A lysine flanked by two histidines marked one loop of the site studied here, next to a strand bearing an exposed leucine. The target was a Rieske domain-containing protein from Burkholderiales, possibly just one domain of it, and the binder was a 114-residue nanobody. All structures and binding outcomes here were computer predictions, not measurements.

Target: MSWKKVCSLNELEQNQIMEFDVDGTPVAVVRGDNQTVVIPPMCPHLEEPLCQGICDGQTLTCHKHLWQWNLETGEPLGLAQKPLKRYDSKVEGELLFALIDHEILYDYE

Starting nanobody: QVQLVESGGGLVQAGGSLRLSCAASGSIENAKGMGWYRQAPGKQRELVAAILPGGQTIYADSVKGRFTLSRDNAKNTVYLQMNSLKPEDTAVYYCNVQREGEYWGQGTQVTVSS

Here is the predicted structure of the unmutated complex.
């Protein structure tokens, strides 16, 4: 169990959904209104990249079937029937870190 | 089955306006989602705007304040009013309606000249 550097906060724009590779583990990073979250890059519903979706500051919306989640809690909203999984994360100075033991994957079957 | 037919695309100068229409062959009143996507050459398709159950609308940050999504349930039609158009808005625009399945139109070209 170790904290790994994901990116500098200066690389992030508000509501932008960006992909990073952290020691071979692909992740997405979303800077919302109240916090920056680190998540698996694919939608919980289908293997579709969340970076093609929309964040409005509090809600993340997947582009494919418009499933939504509370960004901070991962709680499903609207049509979503599965929670958004997240890596634990923290900010130290201007750097974002995530606690990555193994890649978080969804079961699509 | 639902068929979707887009119209209203074309060539327009920067700063101009276009209104896209998407006529559905069946009712859209109880759709799980409906809206517009776009794809520029060499880029991935992106969500532009959508209407969710309960009437909430969402917009990509790049179009917020310039585009307005609406619907007319009696005509089974979804509209996208596009104002203050920029060359970056040039793309094929696709209508999407989600009901018992996912339905897509064939797309309509929007070209914004500088």
């Amino acid at each position: 169990m170790s904290w790994k550097k994901v990116c500098s906060l200066n690389e992030l724009e508000q509501n932008q959904i960006m992909e990073f590779d952290v020691d071979g583990t692909p992740v997405a990073v979303v800077r919302g209104d109240n916090q920056t979250v680190v998540i698996p890059p694919m939608c919980p519903h289908l293997e579709e990249p969340l970076c093609q979706g929309i964040c409005d500051g509090q809600t993340l919306t997947c582009h494919k079937h418009l499933w939504q989640w509370n960004l901070e809690t991962g709680e499903p909203l609207g049509l979503a029937q599965k929670p958004l999984k997240r890596y634990d994360s923290k900010v130290e100075g201007e750097l974002l870190f995530a606690l990555i033991d193994h890649e978080i994957l969804y079961d699509y079957e | 089955q639902v068929q979707l037919v887009e119209s209203g695309g074309g060539l327009v100068q920067a700063g101009g306006s276009l209104r896209l229409s998407c006529a559905a062959s069946g009712s859209i009143e109880n759709a799980k989602g409906m809206g517009w996507y776009r794809q520029a050459p060499g880029k991935q398709r992106e969500l532009v705007a959508a209407i969710l159950p309960g009437g909430q609308t969402i917009y990509a940050d790049s179009v917020k304040g310039r585009f307005t999504l609406s619907r007319d349930n009696a005509k089974n039609t979804v509209y996208l009013q596009m104002n203050s158009l920029k060359p970056e808005d040039t793309a094929v625009y696709y209508c999407n309606v989600q009901r018992e399945g996912e339905y897509w139109g064939q797309g309509t070209q929007v070209t914004v000249s500088s």

Numbering ran sequentially along each chain, without an antibody scheme. Initially, the binder's framework residue L47 lay against target I54, H63 and L66, while framework Y37 and Q44 hydrogen-bonded to the target's H63 backbone and Q52, respectively. All three CDR loops also made contact. Each candidate was built on, and compared with, the best design so far, called the working design.

## Candidate 1: E102L

In CDR3, E102 formed a salt bridge with target K64, the lysine between the histidines. With leucine there, the candidate ranked lower. It had no reliable pose, but losing the charge pair was a plausible cause.

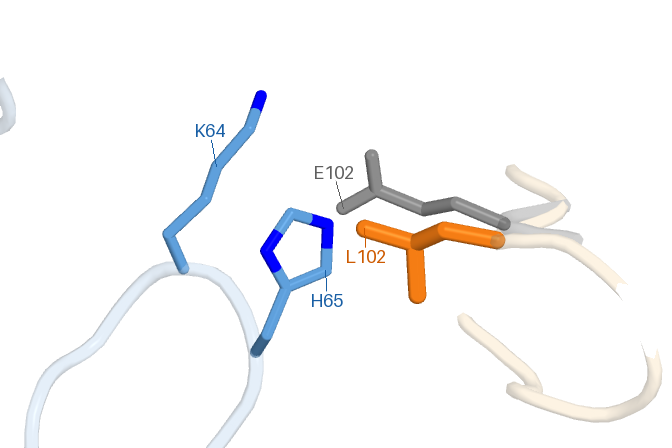
E102L overlaid on the earlier pose near target K64 and H65, with the old side chain gray, the new one orange and target residues blue. The close-ups each come from a single predicted structure, whose polar contacts are dashed; the description keeps to bonds found in a majority of the models.

## Candidate 2: Y59F

This substitution removed the hydroxyl from Y59, a CDR2 residue that grazed target I54. The predicted effect was neutral, and the original stayed. The hydroxyl seemed to matter little, though the new pose was uncertain.

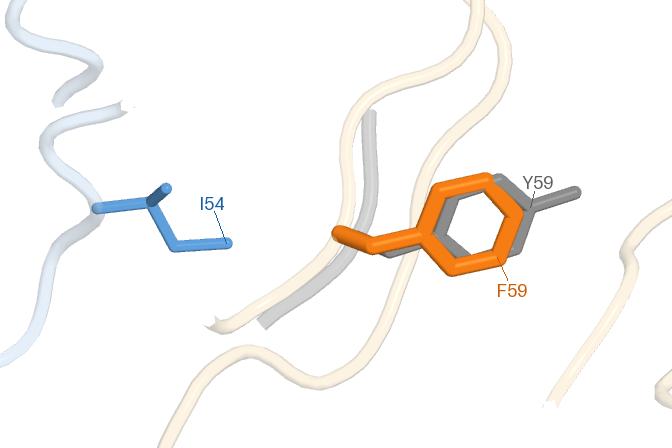
Y59F beside target I54.

## Candidate 3: K32Q

K32, in CDR1, rested against target L79. The glutamine candidate ranked about level and was not adopted. Q32 still met L79, suggesting that this contact relied on the side chain's carbons more than its charge. Elsewhere, binder Q44 stopped packing against target Q52.

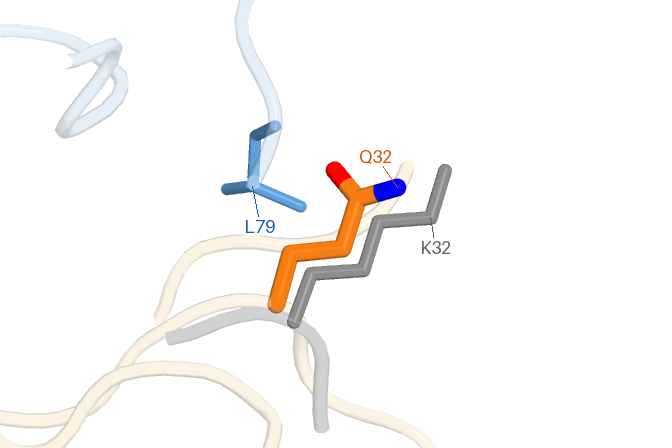
K32Q beside target L79.

## Candidate 4: E102G

Here the glutamate paired with target K64 lost its side chain altogether. The candidate underperformed in silico and gave no dependable pose. Since leucine and glycine differ greatly in size, their shared lack of negative charge was the simplest explanation.

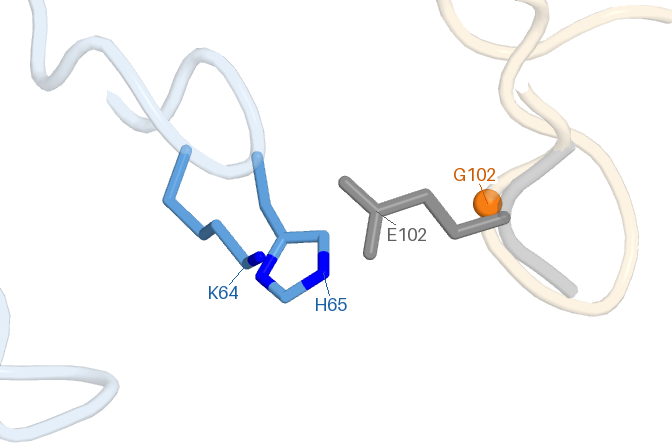
E102G overlaid on the earlier pose near target K64 and H65.

## Candidate 5: P53D

P53, in CDR2, brushed target L79. Swapping it for aspartate left the predicted ranking essentially unchanged, so proline remained. The pose was unresolved, but such a marginal contact may have left room for different chemistry.

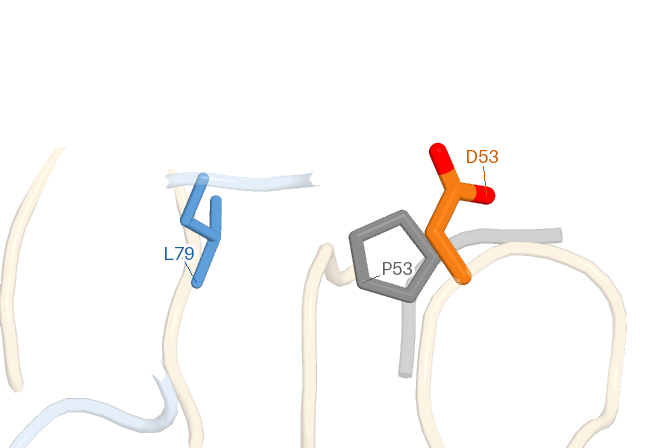
P53D near target L79.

## Candidate 6: I58A

The branched side chain of CDR2 residue I58 pressed against target T61. Trimming it to alanine had a positive predicted effect, and this became the working design. A58 lightly touched target I54, T61 and Q68, while binder Q44 lost its packing with target Q52. Less bulk probably let CDR2 settle more comfortably against the target's strands.

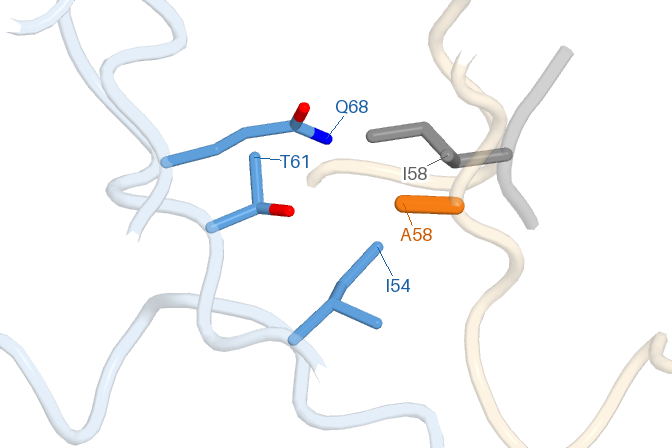
I58A among target I54, T61 and Q68.

## Candidate 7: N96I

At the base of CDR3, N96 only skimmed target L66. Isoleucine ranked far lower, with no trustworthy pose. Although a hydrophobic group might seem a natural partner for leucine, the site may have needed asparagine's compact, polar shape.

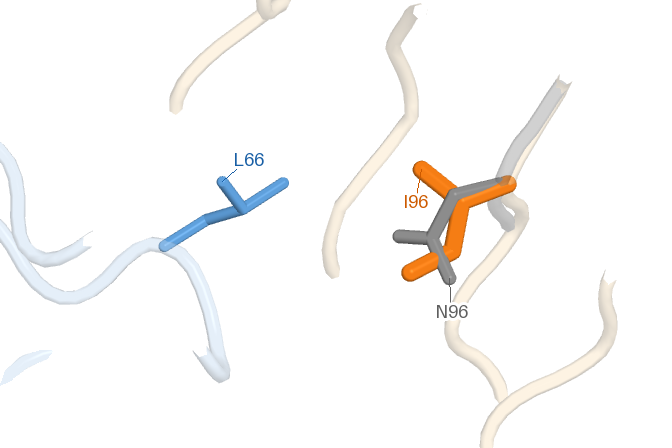
N96I overlaid on the earlier pose near target L66.

## Candidate 8: A58D

This substitution put a carboxylate in place of the methyl group that lightly touched target I54, T61 and Q68. The predicted effect was strongly negative. No convincing pose emerged, but aspartate would have added both bulk and a charge, close to the target's hydrophobic I54 and acidic D56.

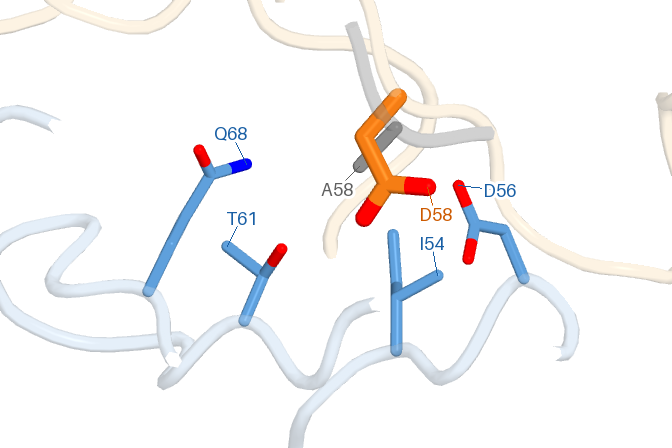
A58D overlaid on the earlier pose among target I54, D56, T61 and Q68.

## Candidate 9: T57Q

CDR2 residue T57 made glancing contact with target D56. Its glutamine replacement underperformed in silico. Q57 found no consistent partner, and so faint a lost contact hardly explained the decline. Threonine's preference for extended backbone shapes may have helped.

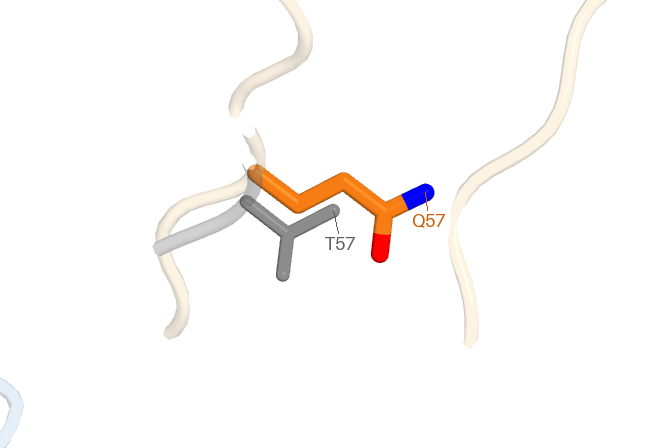
T57Q, with no target residue close enough to be drawn.

## Candidate 10: A50Y

A50, at the start of CDR2, sat against target L66. With tyrosine there, the candidate ranked much lower and could not be placed reliably. A space already filled by a methyl group probably had no room for an aromatic ring.

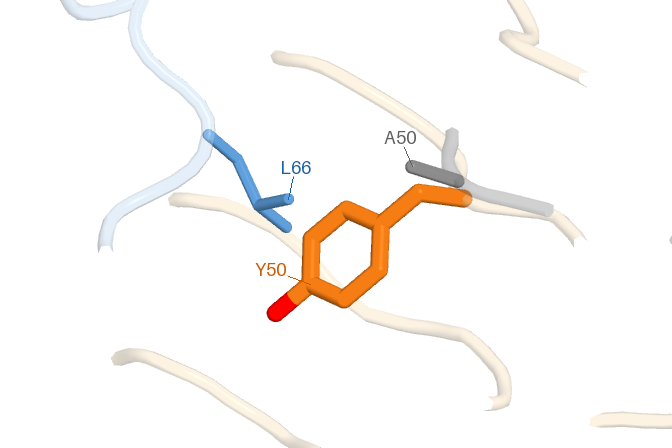
A50Y overlaid on the earlier pose against target L66.

## Candidate 11: G33R

G33, in CDR1, lay just within reach of target L66 and L79. Arginine underperformed by a wide margin in silico, leaving the pose undetermined. A long cation likely crowded these leucines, and losing glycine's backbone freedom could also have hurt.

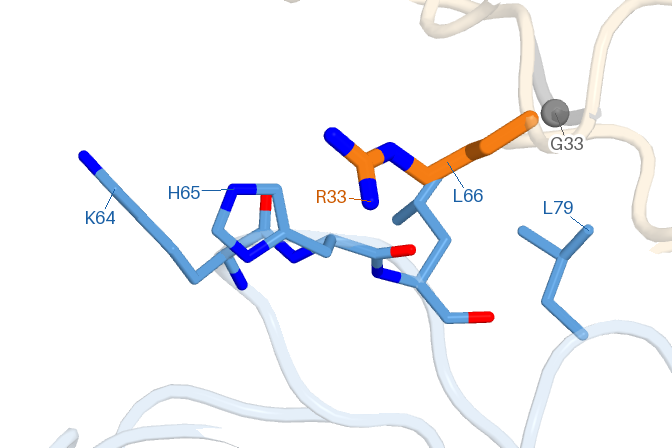
G33R overlaid on the earlier pose near target K64, H65, L66 and L79.

## Candidate 12: N96Y

The asparagine skimming target L66 was next exchanged for tyrosine. The candidate ranked far below the working design and lacked a credible pose. Together with N96I, this suggested that bulkier, more hydrophobic residues fitted poorly here.

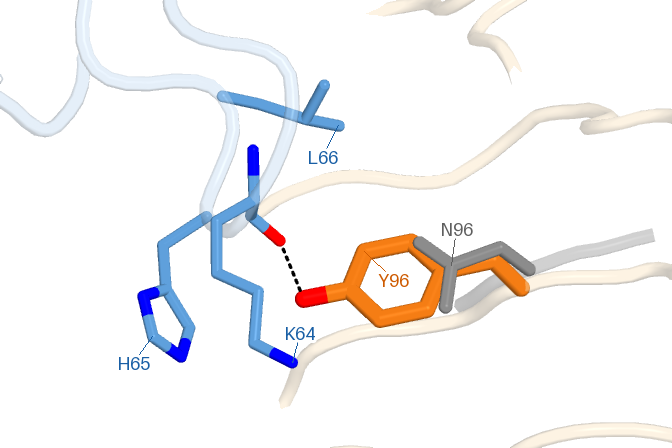
N96Y near target K64, H65 and L66.

## Candidate 13: L52I

In the working design, CDR2 residue L52 leaned on target Q68. Isoleucine outperformed it in silico and was carried forward alongside I58A. I52 contacted both Q68 and L66 on the target. New hydrogen bonds also joined the backbones of binder G54 and target G78, and the binder's Q56 backbone to target Q68. Moving the branch nearer the main chain apparently reseated the loop.

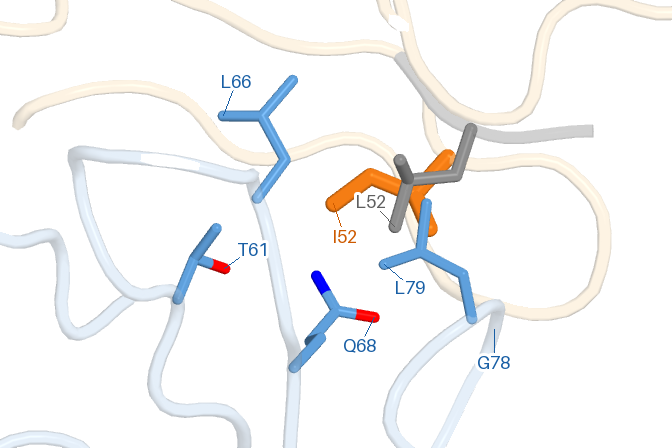
L52I among target T61, L66, Q68, G78 and L79.

## Candidate 14: A58I

By now A58 was nestled against target I54, and this substitution restored the original isoleucine. The predicted effect was sharply negative.

I58 returned to target T61. Binder P53 gained packing on target L79, Q98 regained its hydrogen bond to the target's K64 backbone, and the E102 salt bridge reappeared. However, binder L47 lost target L66, I52 lost target Q68, and the bond between binder G54 and target G78 broke. The larger side chain seemed to disturb the seating of CDR2, at a cost the recovered contacts could not offset.

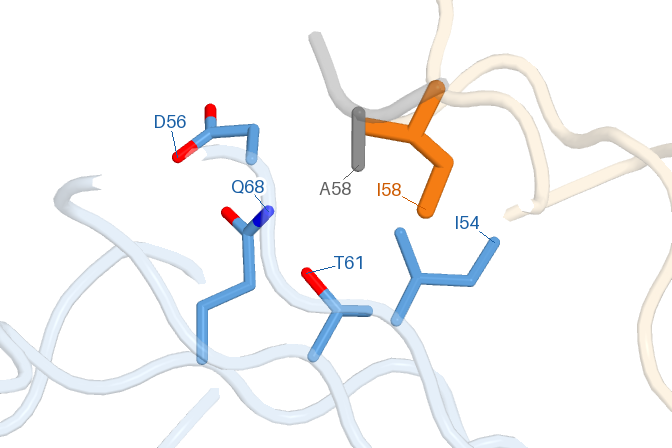
A58I among target I54, D56, T61 and Q68.

## Candidate 15: Q56R

Binder Q56, in CDR2, lay against target T59 and hydrogen-bonded through its backbone to target Q68. The arginine candidate ranked higher and became the working design. R56 formed a salt bridge with target D56 and packed along target Q58. Its reach and positive charge probably suited this acidic loop.

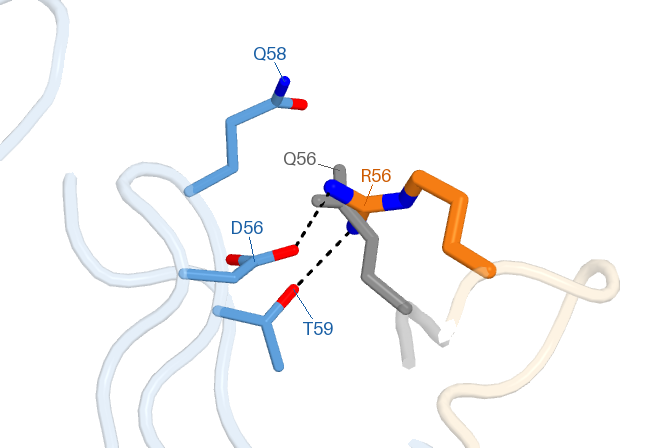
Q56R beside target D56, Q58 and T59, with the old binder overlaid on the new pose.

## Candidate 16: M34I and I51P

M34, in CDR1, grazed target L66, while I51, in CDR2, had no persistent target contact. Together the substitutions had a positive predicted effect, and both were kept. I34 still only grazed L66, whereas the P51 backbone hydrogen-bonded to target Q68. Proline may have held the loop in a favorable shape, but neither substitution was tested alone, so the credit could not be assigned.

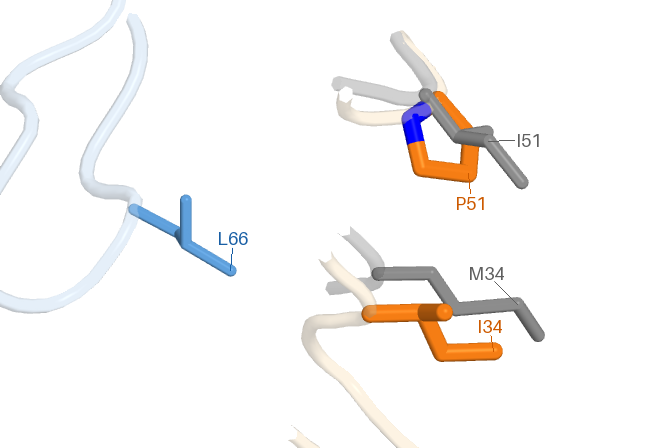
M34I and I51P, with target L66.

## What the predictions favored

The best design overall carried M34I, I51P, L52I, Q56R and I58A. It far outperformed the starting nanobody in silico, with a confidently modelled interface.

Final nanobody: QVQLVESGGGLVQAGGSLRLSCAASGSIENAKGIGWYRQAPGKQRELVAAPIPGGRTAYADSVKGRFTLSRDNAKNTVYLQMNSLKPEDTAVYYCNVQREGEYWGQGTQVTVSS

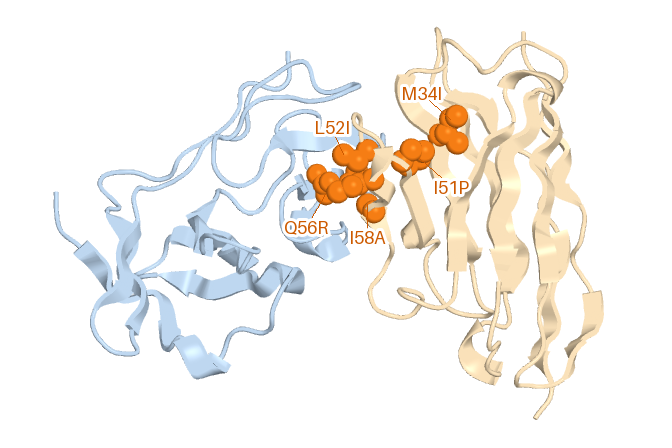
The final complex, with the target pale blue, the binder pale orange and side chains differing from the start as orange spheres.

The predictions favored a hydrophobic framework anchor, with L47 covering target I54, H63 and L66 and Y37 hydrogen-bonding to the target's H63 backbone. Binder K32 and Q98 lay against target L79, and glutamine served about equally at position 32.

CDR2 carried much of the remaining interface. It did best with a small, uncharged A58 against target I54, and a beta-branched I52, which ended up against target D56 and T59. The long, positive R56 paired with target D56, packed on target Q58 and hydrogen-bonded to target T59, while the P51 backbone engaged target Q68.

The predictions disfavored large residues near target L66 at binder positions 33, 50 and 96, isoleucine or aspartate at 58, and glutamine at 57. Glutamate was preferred at 102 in the starting design, although its salt bridge was not among the final contacts. Overall, the modelled target favored a close fit around L66 and a positive charge reaching D56.